# Fitting a minibinder to lotus SKP1-like protein 4

How does a small protein grip a surface that is part helix and part loop? That was the problem posed by this site on SKP1-like protein 4 from Nelumbo nucifera, where greasy side chains, polar groups and exposed backbone all called for different partners.

Target sequence: MVTDQQDSSEMFKQKVEDGFGVGVILLLNVSSNILPKVIDYCRKHVEFDSKKNMDDPIEAHEEIKNWDSEYINVGVNELYHLIMAANYLHIKGLLDLTC

Starting binder, 94 residues: QSSSSSSLRILERILELLKRIEDYFKEEVTLLFLFFEEIGDNITFYFGIEVNGEYREAIFIIDKNGEIKRRKLSAPADSIDEFYEAFIEFIKSQ

Co-folded model of the target and the binder:
């Protein structure tokens, strides 16, 4: 992990915003080992959102709460990388969960 | 960012493409940045990656059927600052 990378990242964001004006997704320092876990969060929460309109909303709420608890039961290094990924991808639910 | 399902599909595609890069190098790949754009019926993905301590850009052009029409991998760079500048200039020139 390199400090110079963060400074270059801010320059890159500024140049993209000045030049394109179209939605741009910036993934900074996200390894191929972390991205699957982010996708797992997104898949589960899309599934949960579908279930909120089902017959048993209390059971659905407890299910996702338990799932989230197990999801963040990881080491500090992995948690740090999940926080960074959630921030860069603008996934508010994941950021709230990991912070 | 209109819907969670649309964002999820994009993320899944990104992961698929990163796995192809990872398979090519037989090494873990770090995605440093991403840009994509729709041009006609195609979507072009520009990846800034780090692999084996080297910085590269990987480009995939995906057609309307989801098939890879073109792929390109740059020569390595060993300075991240020069890599970021070159990548931005490359994207602007497209």
């Amino acid at each position: 992990m390199v400090t110079d990378q963060q400074d270059s990242s801010e320059m890159f964001k500024q140049k993209v915003e000045d030049g394109f004006g179209v939605g741009v997704i910036l993934l900074l320092n996200v390894s191929s080992n972390i991205l699957p876990k982010v996708i797992d969060y997104c898949r589960k929460h899309v599934e949960f959102d579908s279930k909120k309109n089902m017959d048993d909303p209390i059971e659905a709420h407890e299910e996702i709460k338990n799932w989230d608890s197990e999801y963040i039961n990881v080491g500090v290094n992995e948690l740090y990388h999940l926080i960074m990924a959630a921030n860069y991808l603008h996934i508010k639910g994941l950021l709230d969960l990991t912070c | 960012q209109s819907s969670s399902s649309s964002s999820l599909r994009i993320l899944e595609r990104i992961l698929e493409l990163l796995k192809r890069i990872e398979d090519y190098f037989k090494e873990e790949v770090t995605l440093l940045f991403l840009f994509f754009e729709e041009i006609g019926d195609n979507i072009t993905f520009y990846f800034g990656i780090e692999v084996n301590g080297e910085y590269r850009e990987a480009i995939f052009i995906i057609d309307k059927n989801g098939e890879i029409k073109r792929r390109k991998l740059s020569a390595p760079a060993d300075s991240i600052d020069e890599f970021y500048e070159a990548f931005i200039e490359f994207i602007k020139s497209q």

Every structure and binding outcome here was computed, not measured.

At the start, the binder's first helix lay against the target's helical residues, including I39 and R43, while its first strand followed the target's loop from V24 to V30. Each variant was built on the current lead and compared with it.

## S3D/L32K/I49V

Binder S3 and I49 had no steady contacts, and strand residue L32 grazed target L27, L28 and N29. The variant was predicted to improve binding and became the current lead. K32 paired its backbone with target L28 and hydrogen-bonded to N29, while D3 and V49 stayed uninvolved. Better strand pairing may explain the gain, though no edit was isolated.

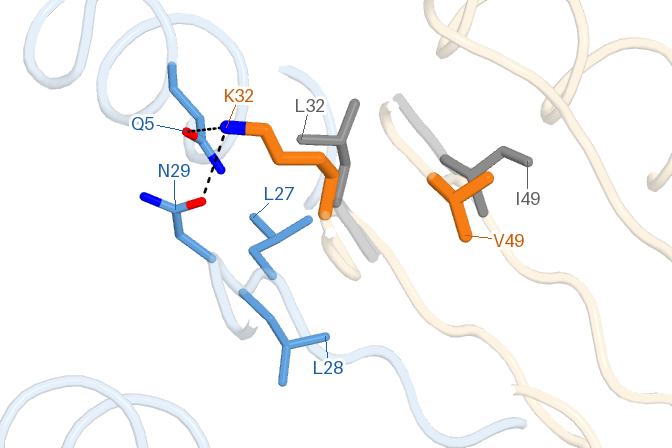
L32K and I49V with target L27, L28 and N29, showing old side chains in gray, new ones in orange and target residues in blue. Each close-up shows one of several predicted models, with close polar atoms joined by dashes; the description keeps to bonds found in a majority of the models.

## L8V/I14R/F36Y

In the first helix, L8 packed against target C42, R43 and V46, and I14 brushed L35. Strand residue F36 held target V24 through backbone and side chain. This combination came out far behind in the prediction, with no reliable placement. The shorter valine may have underfilled the helical contact.

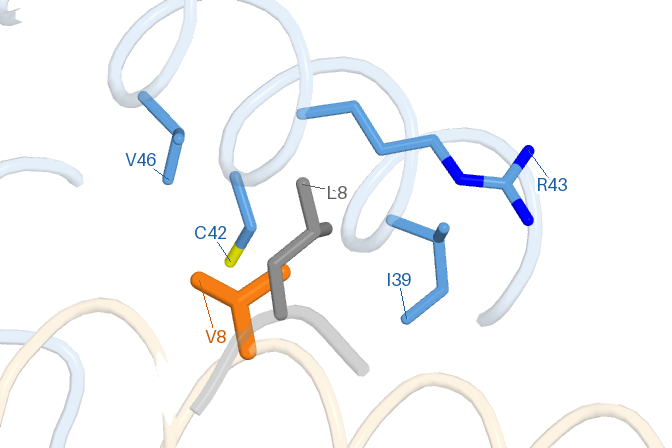
L8V with target I39, C42, R43 and V46.

## E28R/L34Y

Binder loop residue E28 hydrogen-bonded to target S31 and N33, while L34 paired with and rested on L26. The edits were expected to hurt badly. No trustworthy arrangement emerged, leaving charge reversal and added bulk both under suspicion.

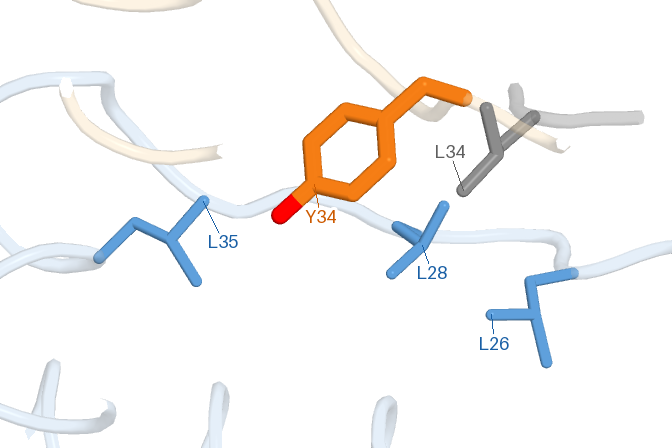
L34Y, overlaid on the earlier pose, with target L26, L28 and L35.

## L18V/E28P/F33Q

Binder L18 touched target S32, E28 bonded to S31 and N33, and F33 covered I25 and L27. The prediction put this variant behind. The binder shifted: V18 kept its contact, but P28 lost the hydrogen bonds and Q33 only skimmed the loop. Glutamine was probably a poor partner for those greasy side chains.

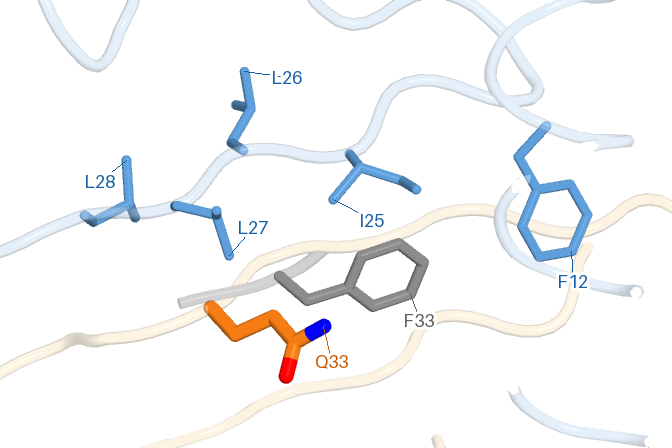
F33Q with target I25, L26, L27 and L28.

## E12H/L15K/L31W

Binder E12 formed a salt bridge with target R43, L15 lay against L35, P36 and I39, and L31 sat on L28 while pairing with the loop backbone. These edits were predicted to impair binding severely, and the binder could not be placed with confidence. Putting lysine into a nonpolar patch was one plausible cause.

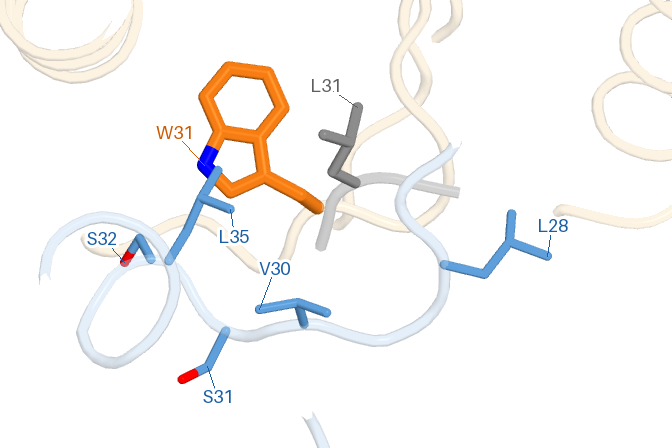
L31W with target L28, V30 and L35.

## V29H/L31F

Binder V29 bonded through its backbone to target S32, near L31's contact with L28. Again the variant fell far behind in the prediction, without a dependable pose. Rings may have crowded the junction between the binder's loop and strand.

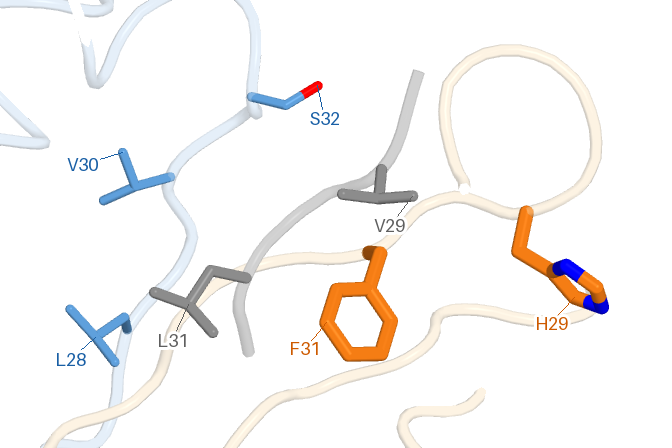
L31F and V29H, overlaid on the earlier pose, with target L28, V30 and S32.

## S4A/S7F/F33L

Early in the first helix, S4 grazed target V46 and S7 had no steady partner. On the strand, F33 covered target I25 and L27. The set was expected to help and became the current lead. A4 still grazed V46, F7 reached target I91, and L33 met F12. The added hydrophobic contact at position 7 was a likely, but unisolated, contributor.

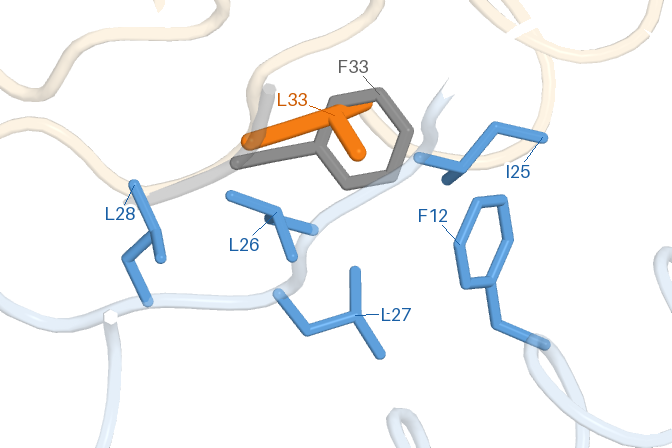
F33L with target F12, I25 and L27.

## L8N/F36Y/I91F

Binder L8 spanned target C42, R43 and V46, F36 held V24, and the binder's own I91, in its second helix, touched F20. A large loss of binding was predicted. Y36 and F91 kept their partners, whereas N8 retained only C42, adding a hydrogen bond to its backbone. As with valine, losing leucine's nonpolar reach may have mattered, although F36Y accompanied both edits.

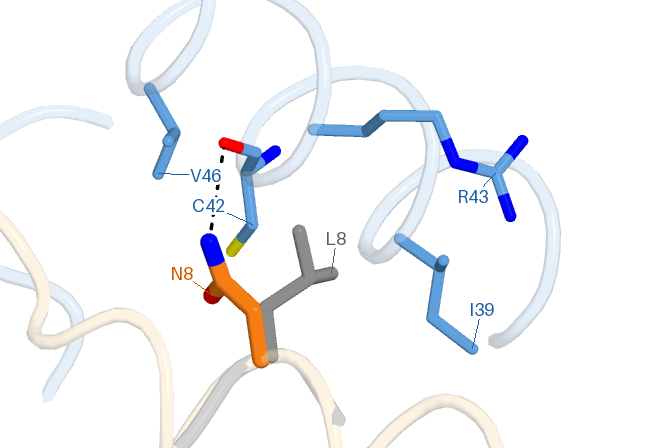
L8N with target C42, R43 and V46.

## E12L/E22K

Both helix glutamates had polar partners: target R43 for E12 and S32 for E22. Replacing them was expected to hurt greatly. The binder adopted a different pose, with L12 against target I39, C42 and R43, and K22 against S32. Packing apparently could not replace the salt bridge and hydrogen bond.

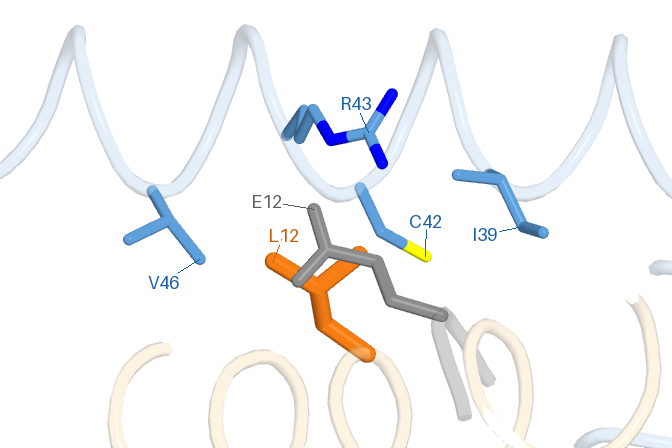
E12L, with the old binder overlaid on the new pose, beside target I39, C42 and R43.

## S5Y/L11F

Binder S5 lightly touched target V46, and L11 bridged I39 and L89. This pair came out well behind in the prediction, by a large margin. Y5 packed against V46, but F11 lost L89, and binder F7 lost target I91. The larger ring at position 11 may have disturbed the helix's seating.

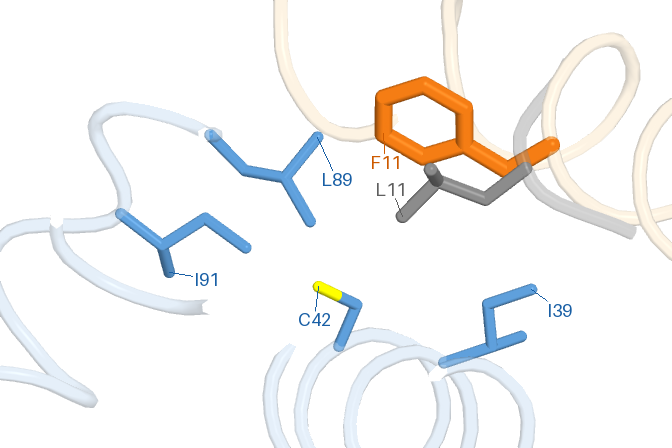
L11F with target I39, L89 and I91.

## E12D/I14V/I91A

Binder E12 both bridged to and packed against target R43, I14 brushed L35, and I91 touched F20. Shortening all three was predicted to impair binding. D12 kept the salt bridge without the packing, V14 still brushed L35, and A91 lost contact. Reduced nonpolar contact seemed a reasonable explanation.

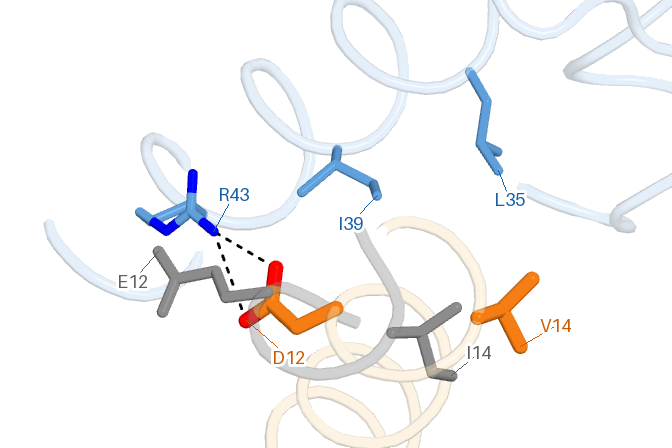
E12D and I14V with target L35, I39 and R43.

## F7Y/L31Q/F87I

Binder F7 rested on target I91, L31 on L28, and second-helix F87 on F12 and I25. The variant landed far behind in the prediction. Y7 made only glancing contact, I87 made no steady contact, and Q31 moved toward target L27 and N29. Binder V29 also lost its bonds to target S32, suggesting that the loop junction had loosened.

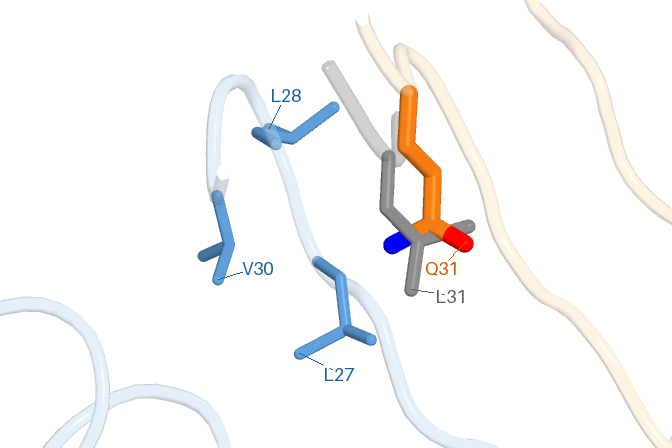
L31Q with target L27, L28 and V30.

## E22N/K32V/F36W

Binder E22 bonded to target S32, K32 to L28 and N29, and F36 to V24. These edits were expected to hurt substantially, and no credible pose remained. With both ends of the strand and a helix contact altered, the cause stayed unclear.

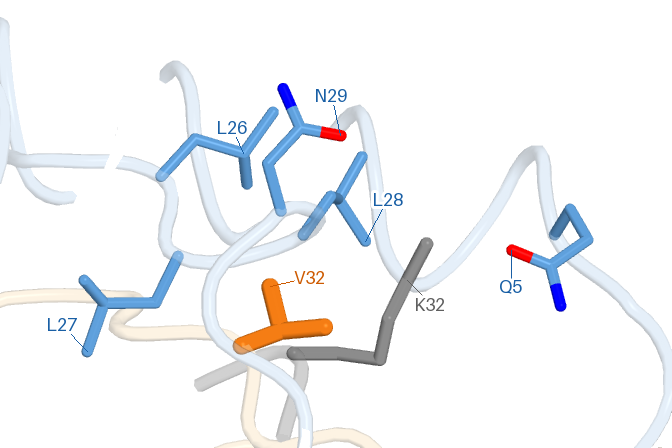
K32V with target L26, L27, L28 and N29.

## L31Y/E37I

On the strand, L31 packed against target L28, and E37 against V22 and G23. Binding was predicted to be greatly impaired. The binder shifted: I37 met target F20 and V22, Y31 bonded to the N29 and V30 backbone but lost the L28 packing, and K32 lost its pairing with L28. The strand had apparently slipped, perhaps because leucine fitted position 31 best.

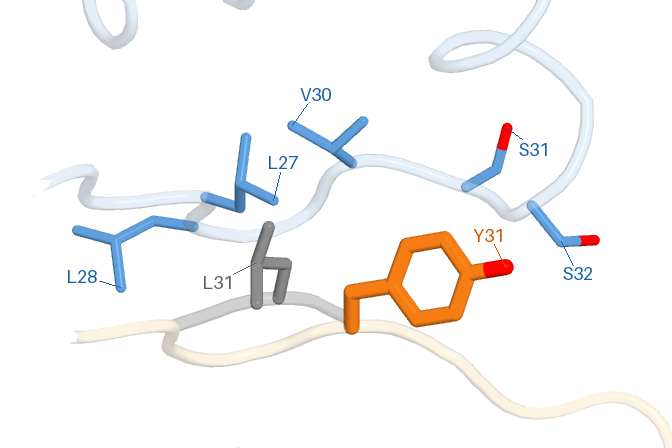
L31Y with target L27, L28 and V30.

## D3P/I88V

Binder D3 had no steady partner, while second-helix I88 packed against target F12 and F20. The variant came out ahead in the prediction and became the current lead. P3 brushed target D18, V88 brushed I25, L33 traded F12 for I25, and F36 left V24. These contacts did not readily explain the gain.

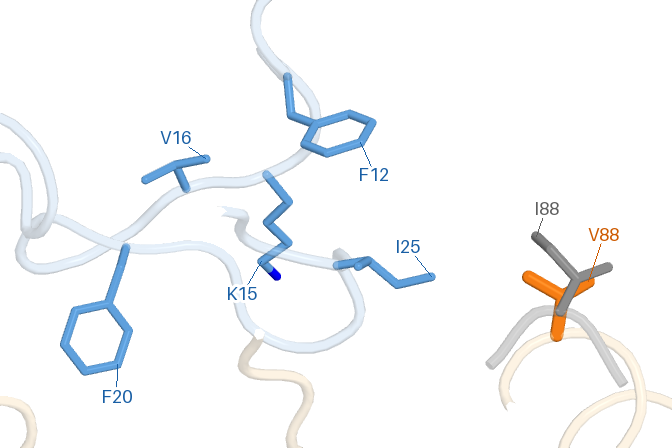
I88V with target F12, F20 and I25.

## L15Y/V29A/K69L

Binder L15 covered target L35, P36 and I39, V29 bonded to S32, and K69 had no steady contact. The edits were expected to hurt. Y15 kept its partners and L69 found none, but the pose shifted, A29 bonded less extensively to S32, and L33 lost target I25 and L27. Tyrosine, like lysine, may have fitted this nonpolar patch less well than leucine.

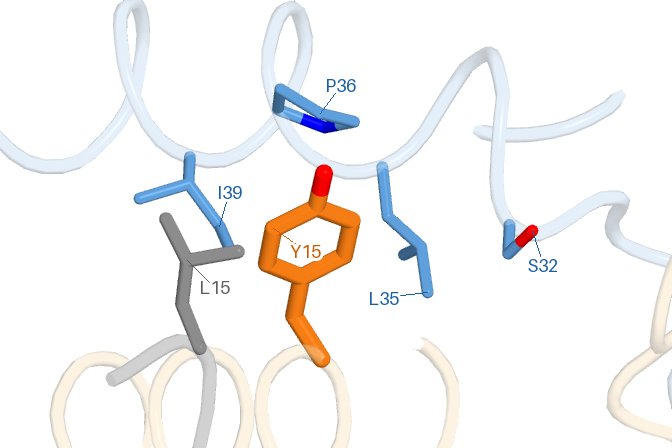
L15Y with target L35, P36 and I39.

## What this target wanted

The best design was the D3P/I88V variant, which carried S3P/S4A/S7F/L32K/F33L/I49V/I88V relative to the start. It was predicted to bind far better than the starting binder, with a confidently modelled interface.

Final binder: QSPASSFLRILERILELLKRIEDYFKEEVTLKLLFFEEIGDNITFYFGVEVNGEYREAIFIIDKNGEIKRRKLSAPADSIDEFYEAFVEFIKSQ

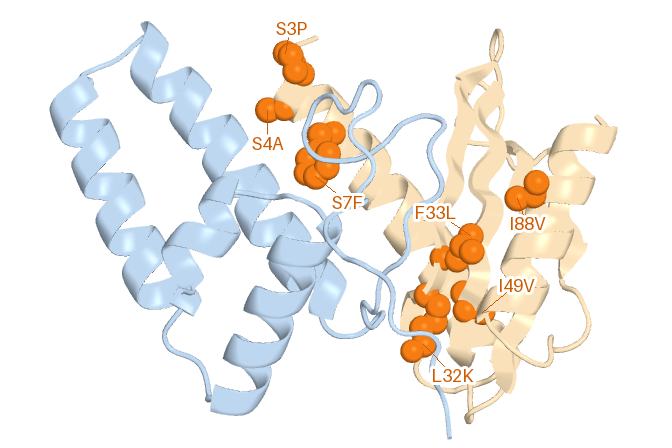
The final complex, with the target in pale blue, the binder in pale orange and side chains that differ from the start as orange spheres.

Edits always came in groups, so advice on single positions remains inference. On the binder's first helix, the predictions favored leucines at 8, 11 and 15 against the target's helical face, with glutamates at 12 and 22 for target R43 and S32. They also favored phenylalanine at 7, which joined I10, L11 and I14 around target F20.

Along the target's loop, they favored binder E28 and V29 for hydrogen bonds to target S31 through N33, then a backbone-paired strand with leucines at 31, 33 and 34, lysine at 32 and phenylalanine at 36. Binder F35, Y84 and F87 helped cover target I25.

The predictions argued against rings or glutamine at 31, larger aromatics at 36, replacing the helix leucines with shorter, polar or aromatic residues, and giving up the interface glutamates.